# Edits to a minibinder against BPUM_2431

The target was the UPF0735 ACT domain-containing protein BPUM_2431 from Bacillus pumilus.

Target sequence: MKEETFYLVREDVLPDAMRKTLEVKKLLDRKKADSVADAVQQADLSRSAFYKYRDAVFPFYTMVKEQIITLFFHLEDRSGALSRLLQIVADSGCNVLSIHQTIPLQGRANVTLSISTAGMADDINTVMNQLRKLEFVEKVEILGSGA

Starting binder sequence: SLNLYFVSAAALEGEGGDEEEEEEELVSDEEIQKEFQRFLVEKYGSIYLDSFEAYVEAFSEFWNRRRQ

Computed backbone of the complex, before any changes:
């Protein structure tokens, strides 16, 4: 049997037949069509085209080439805390993509920081250790990648 | 945000053969993704690879093994 080779392709350049094949799959998965015949009719795709492309196109659920890491912090709310934290991240070669901070409660705040590690000079463990050593940081965690 | 798709090289070139018209159990794309993630963990210890090329190679291998 001939081996399959795949490429990653952007949504906006997918051929129409493949785009419609993905729609047919969604209709069937979400039970908005009673049969393949019904689903292909709704998507304006031939049955033969659906079977041709069914196992030829699949979603890629992970993010694009940038490695994105989400960090979670429990901080003491004191002057310059966020600035010092951000400086360590920037010095490691990471780009900050988003910052979410709660309104401080009883002198404590939570910060969620999404960063791109594409330009990172050090490994993430080195950066995490530096962040944990800050006296105003009570907790630092990696919540996940790609978000 | 960028949506990406794995696409068969044969299908892009129009070389995909006629598919069999058979009643068969349809496996959702979400289930295929779960199987692929298990493959990644088993082979590489992580679902995060270093490049898009690595994902393409991994998915191609995964799919070919899945088909037998």
């Amino acid at each position: 049997m001939k081996e399959e080779t795949f490429y990653l392709v952007r949504e906006d350049v997918l051929p129409d037949a493949m785009r419609k094949t993905l729609e047919v799959k969604k209709l069937l998965d979400r039970k908005k069509a009673d049969s393949v015949a019904d689903a292909v009719q709704q998507a304006d795709l031939s049955r033969s085209a659906f079977y041709k492309y069914r196992d030829a196109v699949f979603p890629f659920y992970t993010m694009v080439k940038e490695q994105i890491i989400t960090l979670f912090f429990h901080l003491e709310d004191r002057s310059g805390a966020l600035s010092r934290l951000l400086q360590i991240v920037a010095d490691s070669g990471c780009n900050v993509l988003s910052i979410h901070q709660t309104i401080p409660l009883q002198g404590r705040a939570n910060v969620t920081l999404s960063i791109s590690t594409a330009g990172m000079a050090d490994d993430i463990n080195t950066v995490m250790n530096q962040l944990r050593k800050l006296e105003f940081v009570e907790k630092v965690e990696i919540l996940g990648s790609g978000a | 945000s960028l949506n990406l798709y794995f696409v068969s090289a044969a299908a892009l070139e129009g070389e995909g053969g006629d598919e069999e018209e058979e009643e068969e159990e349809l496996v959702s794309d979400e289930e295929i993704q779960k199987e692929f993630q298990r493959f990644l963990v088993e082979k590489y210890g992580s679902i995060y690879l270093d490049s898009f090329e690595a994902y393409v190679e991994a998915f191609s291998e995964f799919w070919n093994r899945r088909r037998q």

All structures and outcomes were computed, not measured by experiment.

1. The first candidate carried Asp18→Gly in the binder's second helix, where the aspartate had no steady target contact. With this edit, predicted binding appeared unaffected. The glycine only grazed target Tyr51 and Lys52, suggesting a peripheral position, and was not kept.

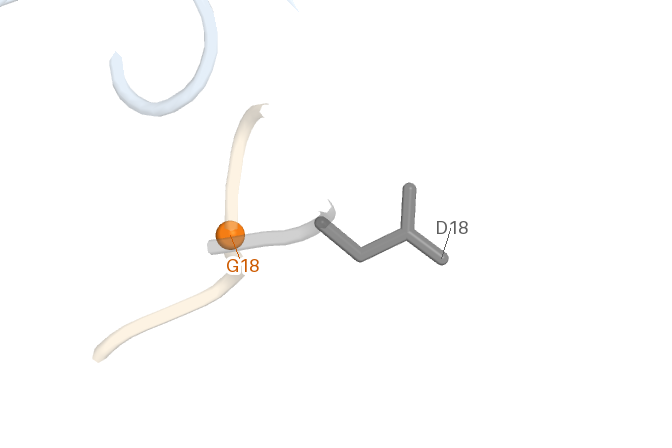
Asp18→Gly, with old side chains gray and new ones orange; target residues, blue in other close-ups, are too distant to be drawn. The close-ups each come from a single predicted structure, whose polar contacts are dashed; a bond that most other predictions lack is treated as absent in the text.

2. Gln33→Leu/Asp50→Ser/Phe52→Leu replaced a glutamine brushing target Pro59 and Thr62, an aspartate without a steady partner, and a ring against target Leu8 and Phe60. When these were introduced, modelled binding was essentially unchanged, and none was kept. Leu33 met target Pro59 and Tyr61, while Leu52 retained the ring's partners, so aromaticity may be dispensable there.

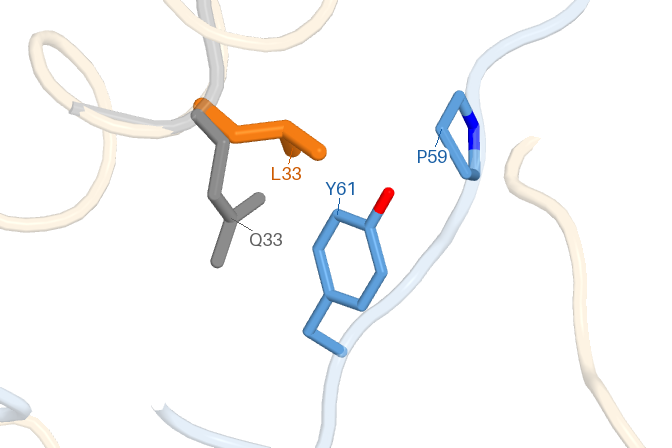
Gln33→Leu beside target Pro59 and Tyr61, with the old binder overlaid on the new pose.

3. Before Ala9→Lys/Asp18→Gly/Leu26→Tyr/Val56→Ala, binder Ala9 touched target Thr5 and Tyr7, Leu26 touched target Arg54, and Val56 touched target Tyr7 and Leu8. Given these edits, binding was expected to improve, and this became the best design so far. Lys9 kept alanine's contacts, Tyr26 hydrogen-bonded to target Asp29, and Ala56 retained only target Tyr7. The new bond, impossible for leucine's side chain, may have helped, but was not tested separately.

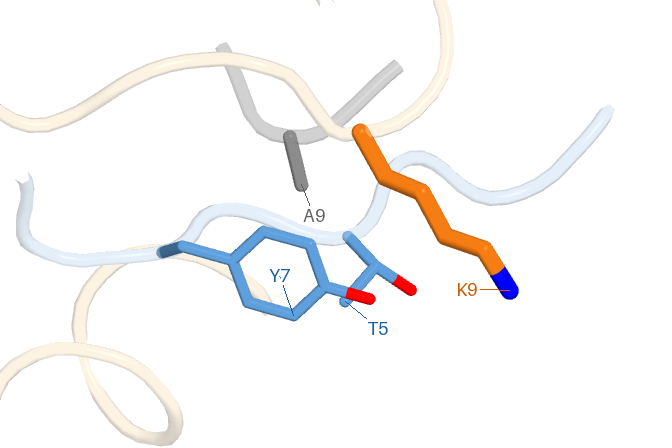
Ala9→Lys beside target Thr5 and Tyr7.

4. Leu40→Gln/Ser60→Gln/Arg67→Leu replaced a serine hydrogen-bonded to the backbone of target Phe6, and a leucine and arginine that skimmed target Met63 and Glu4, respectively. Introducing them lowered predicted binding, and they were dropped. Gln60 kept the bond and added packing against target Glu4 through Phe6, while Leu67 reached target Met1. Binder Tyr48 lost target Met63, but the contacts gave no clear explanation.

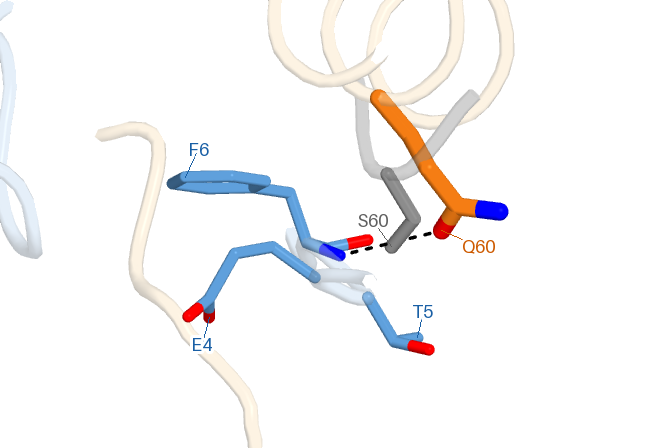
Ser60→Gln beside target Glu4, Thr5 and Phe6.

5. Tyr26→Leu/Phe52→Met/Ala56→Val altered the residues touching target Asp29, Leu8 and Phe60, and Tyr7, respectively. According to the prediction, this candidate bound worse than the best design so far, and it was discarded. Leu26 returned to target Arg54, Val56 regained target Leu8, and Met52 added target Val64. Either reversion could have undone the earlier gain, or flexible methionine may have fitted less well.

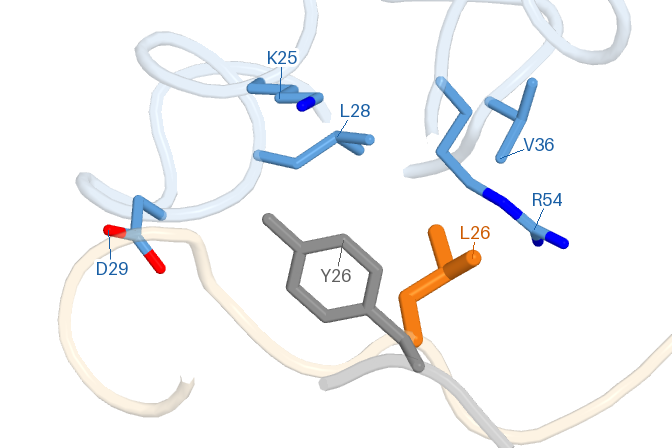
Tyr26→Leu among target Lys25, Asp29 and Arg54.

6. Glu21→Ala/Glu24→Arg/Asp50→Ser removed three binder acids, of which only Glu24 even brushed the target, at Arg54. With these made, predicted recognition improved slightly, and all were carried forward. Ala21 lay against target Tyr51 and formed a backbone hydrogen bond to target Arg54. Arg24 made a salt bridge with target Asp55, perhaps offsetting its closeness to the target's positive Arg54.

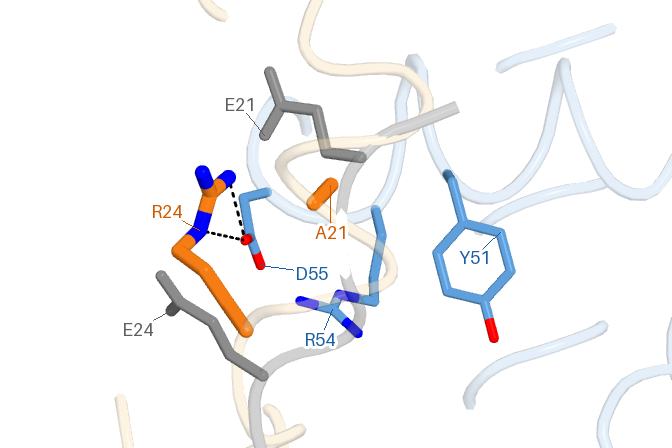
Glu21→Ala/Glu24→Arg near target Tyr51, Arg54 and Asp55, with the old binder overlaid on the new pose.

7. Lys9→Leu/Gly18→Asp/Arg24→Glu/Phe52→Met changed the peripheral glycine and the binder's partners for target Thr5, Tyr7, Asp55, Leu8 and Phe60. In their presence, modelled binding appeared diminished, and none was kept. Leu9 held its backbone bond to target Thr5 but lost the packing, and Glu24 faced target Asp55 with a like charge. Repulsion was a plausible cause, although Met52 had also appeared in candidate 5.

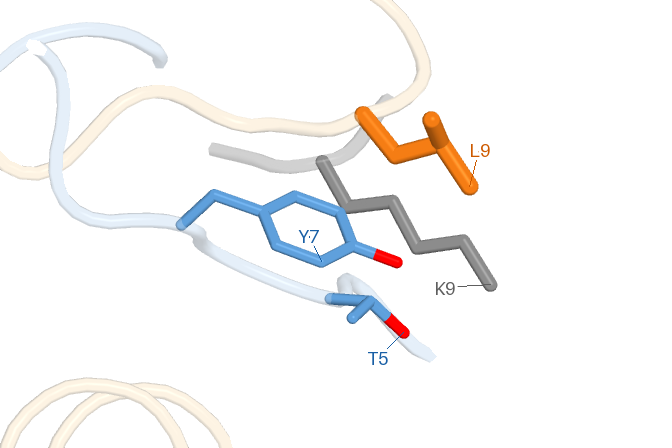
Lys9→Leu beside target Thr5 and Tyr7.

8. Ser8→Leu/Gly18→Trp/Tyr26→Gln/Ser46→Tyr replaced a strand serine touching target Glu4, Phe6 and Ala56, the tyrosine on target Asp29 and Arg54, and two marginal residues. When they were introduced, computed binding stayed about level, and they were set aside. Leu8 kept the backbone pairing with target Ala56, while Trp18, Gln26 and Tyr46 hydrogen-bonded to target Lys52, Tyr51 and Ser145, respectively. Losses elsewhere, including binder Arg24's salt bridge, may have cancelled these gains.

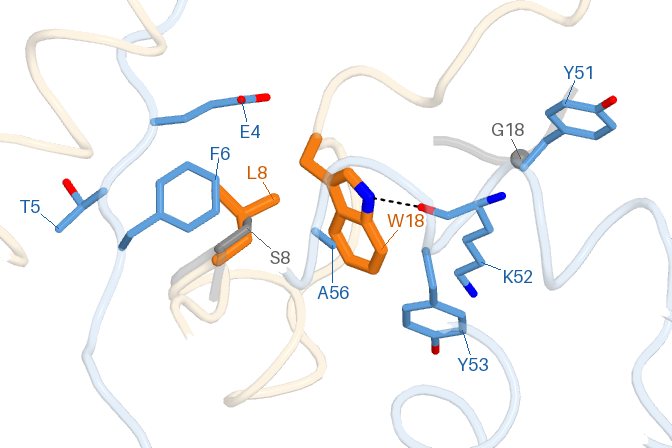
Ser8→Leu/Gly18→Trp near target Glu4, Phe6, Lys52, Tyr53 and Ala56.

9. Ser28→Arg/Gln33→Val/Ala56→Phe changed residues that grazed target Asp29, touched target Tyr61 and touched target Tyr7, respectively. Given these edits, expected binding was about the same, and they were not adopted. Arg28 formed a salt bridge with target Asp29, Val33 shifted to target Thr62, Met63 and Gln67, and Phe56 covered target Phe6 through Leu8. Binder Tyr26 lost target Asp29, suggesting an exchange of contacts with little net benefit.

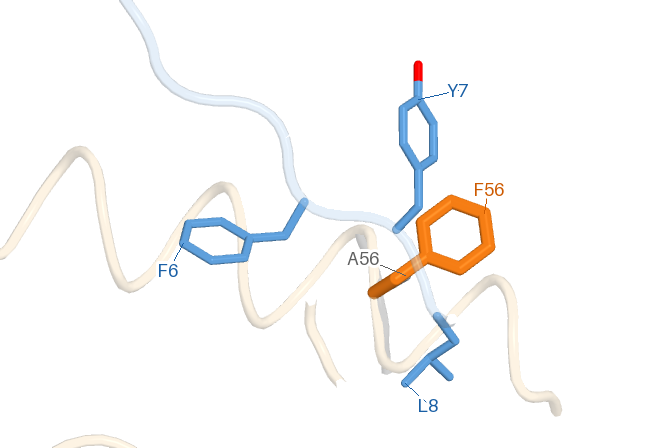
Ala56→Phe beside target Phe6, Tyr7 and Leu8, with the old binder overlaid on the new pose.

10. Leu2→Pro/Gly16→Ala/Glu42→Arg replaced a leucine against target Arg10, a glycine skimming target Lys52, and a glutamate with no steady contact. Introducing them raised predicted binding slightly, and they were kept. Ala16 rested against target Lys52, Pro2 only brushed target Glu11, and Arg42 found no lasting partner. Proline and alanine may have stiffened their loops; the contacts alone explained little.

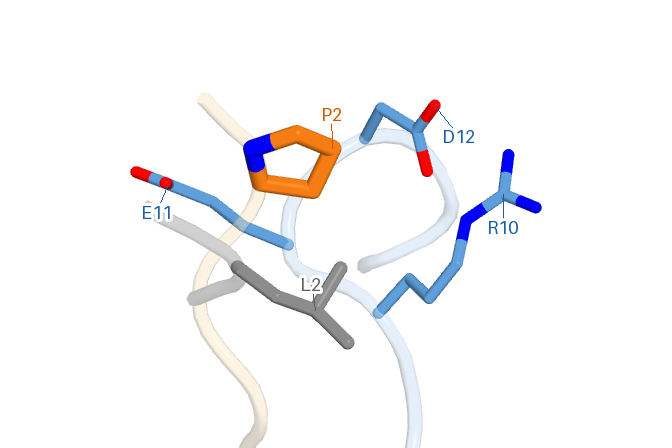
Leu2→Pro near target Arg10, Glu11 and Asp12, with the old binder overlaid on the new pose.

11. Arg24→Tyr/Gly45→Asn/Trp63→Leu replaced the arginine paired with target Asp55, a glycine without steady contacts, and a tryptophan spanning target Glu4, Phe6, Asp55 and Phe58. According to the prediction, this candidate bound worse, and it was dropped. Tyr24 and Asn45 made no steady contacts, and Leu63 reached only the two target phenylalanines. Losing the charge pair, the broad ring or both probably mattered.

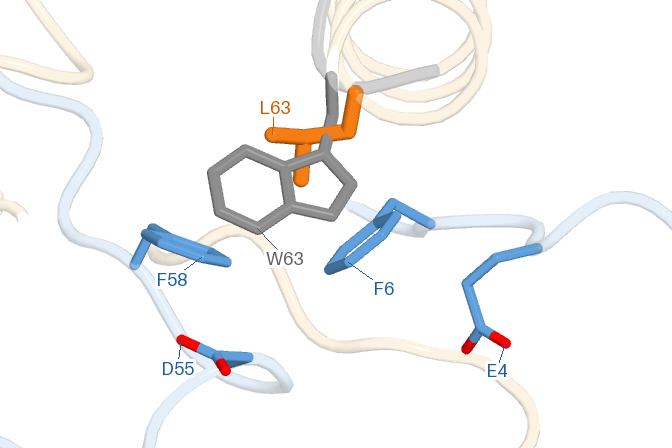
Trp63→Leu beside target Glu4, Phe6, Asp55 and Phe58.

12. Before Val7→Ile/Ala56→Trp/Phe59→Leu, the valine paired its backbone with target Tyr7 and touched target Val9 and Met18. The alanine met target Tyr7, and the phenylalanine met target Phe6 and Phe58. With these edits made, predicted recognition deteriorated sharply, and they were rejected. No reliable bound arrangement emerged, so crowding at binder positions 7 or 56, or a cavity at 59, remained conjecture.

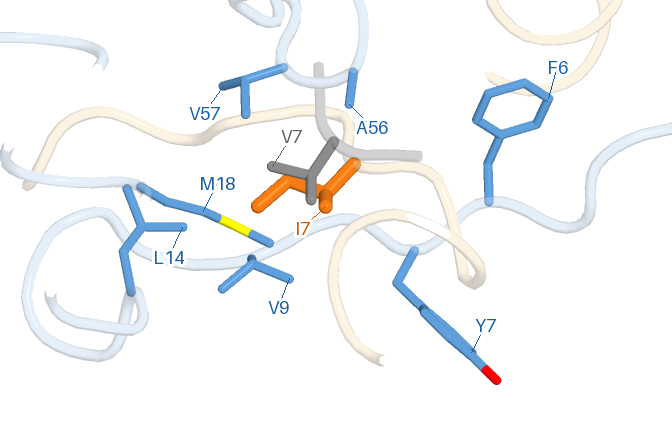
Val7→Ile among target Tyr7, Val9 and Met18.

13. Gly17→Asp changed a binder loop residue that lightly touched target Tyr51 and Lys52. In its presence, predicted binding appeared slightly enhanced, and it was kept. The aspartate only grazed target Lys52, so weak attraction to that lysine was possible, though no salt bridge appeared.

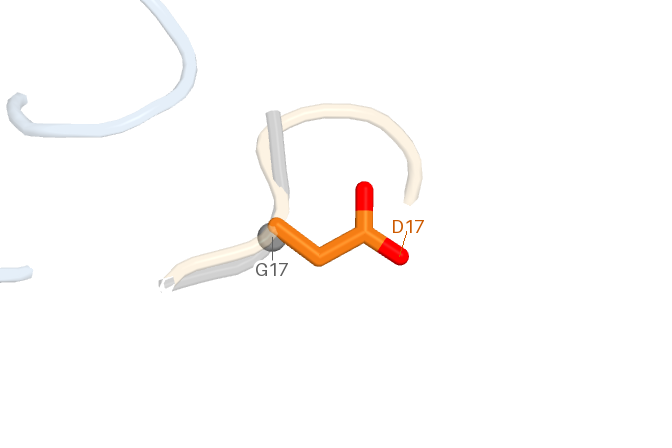
Gly17→Asp, with no target residue near enough to be drawn.

14. Ser8→Phe/Gly18→Ala/Glu25→Trp replaced the serine against target Glu4, Phe6 and Ala56, the glycine near target Tyr51 and Lys52, and a glutamate brushing target Arg54. When these were introduced, modelled binding was greatly weakened, and they were discarded. Phe8 kept serine's partners, Ala18 touched target Lys52, and Trp25 hardly engaged. Binder Glu22 lost a salt bridge to target Arg47, hinting that the bulky rings disturbed their surroundings, but the contacts did not explain so large a drop.

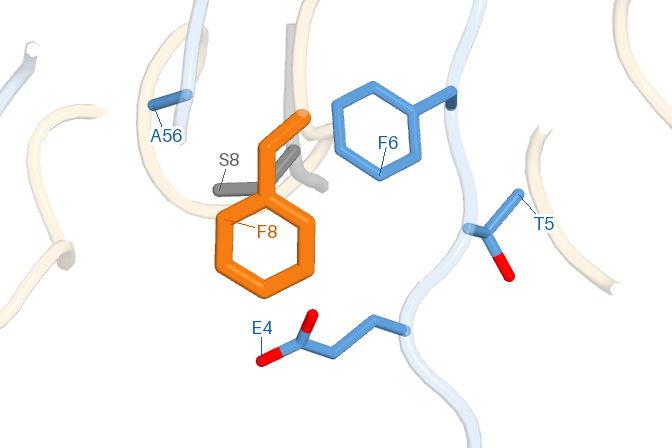
Ser8→Phe beside target Glu4, Thr5, Phe6 and Ala56.

Candidate 13 was the best overall, with predicted binding far better than the start. It carried Leu2→Pro/Ala9→Lys/Gly16→Ala/Gly17→Asp/Asp18→Gly/Glu21→Ala/Glu24→Arg/Leu26→Tyr/Glu42→Arg/Asp50→Ser/Val56→Ala.

Final binder sequence: SPNLYFVSKAALEGEADGEEAEEREYVSDEEIQKEFQRFLVRKYGSIYLSSFEAYAEAFSEFWNRRRQ

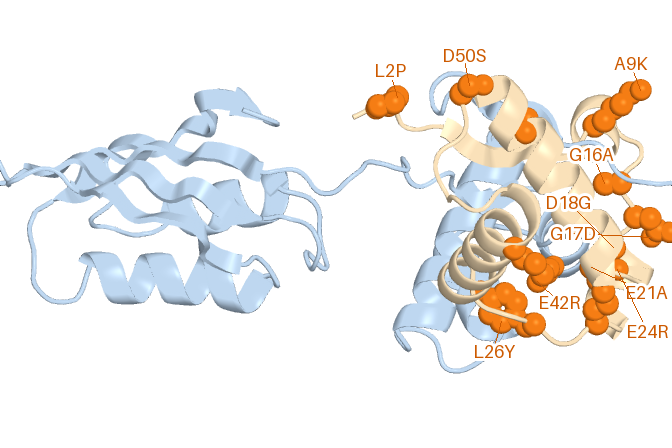
The final complex, with the target pale blue, the binder pale orange and side chains that differ from the start as orange spheres.

The predictions favored a binder whose residues 3–9 paired backbones with target Thr5–Glu11 and Ala56–Phe60. Hydrophobic Leu4, Tyr5, Phe6 and Val7 lined this binder strand, while binder Phe52, Tyr55, Phe59 and Trp63 covered target Phe6, Leu8, Phe58 and Phe60. Around that core, they favored small residues at binder positions 16 and 21, aspartate at 17, arginine at 24 facing target Asp55, and a hydrogen-bonding side chain at 26. Binder position 56 accommodated alanine or phenylalanine.

The predictions most strongly disfavored combining Ile7, Trp56 and Leu59 in the binder, or Phe8, Ala18 and Trp25. Candidates that replaced binder Arg24, shrank Trp63, or introduced Met52 or Gln60 also fared worse, though none of those edits was tested alone.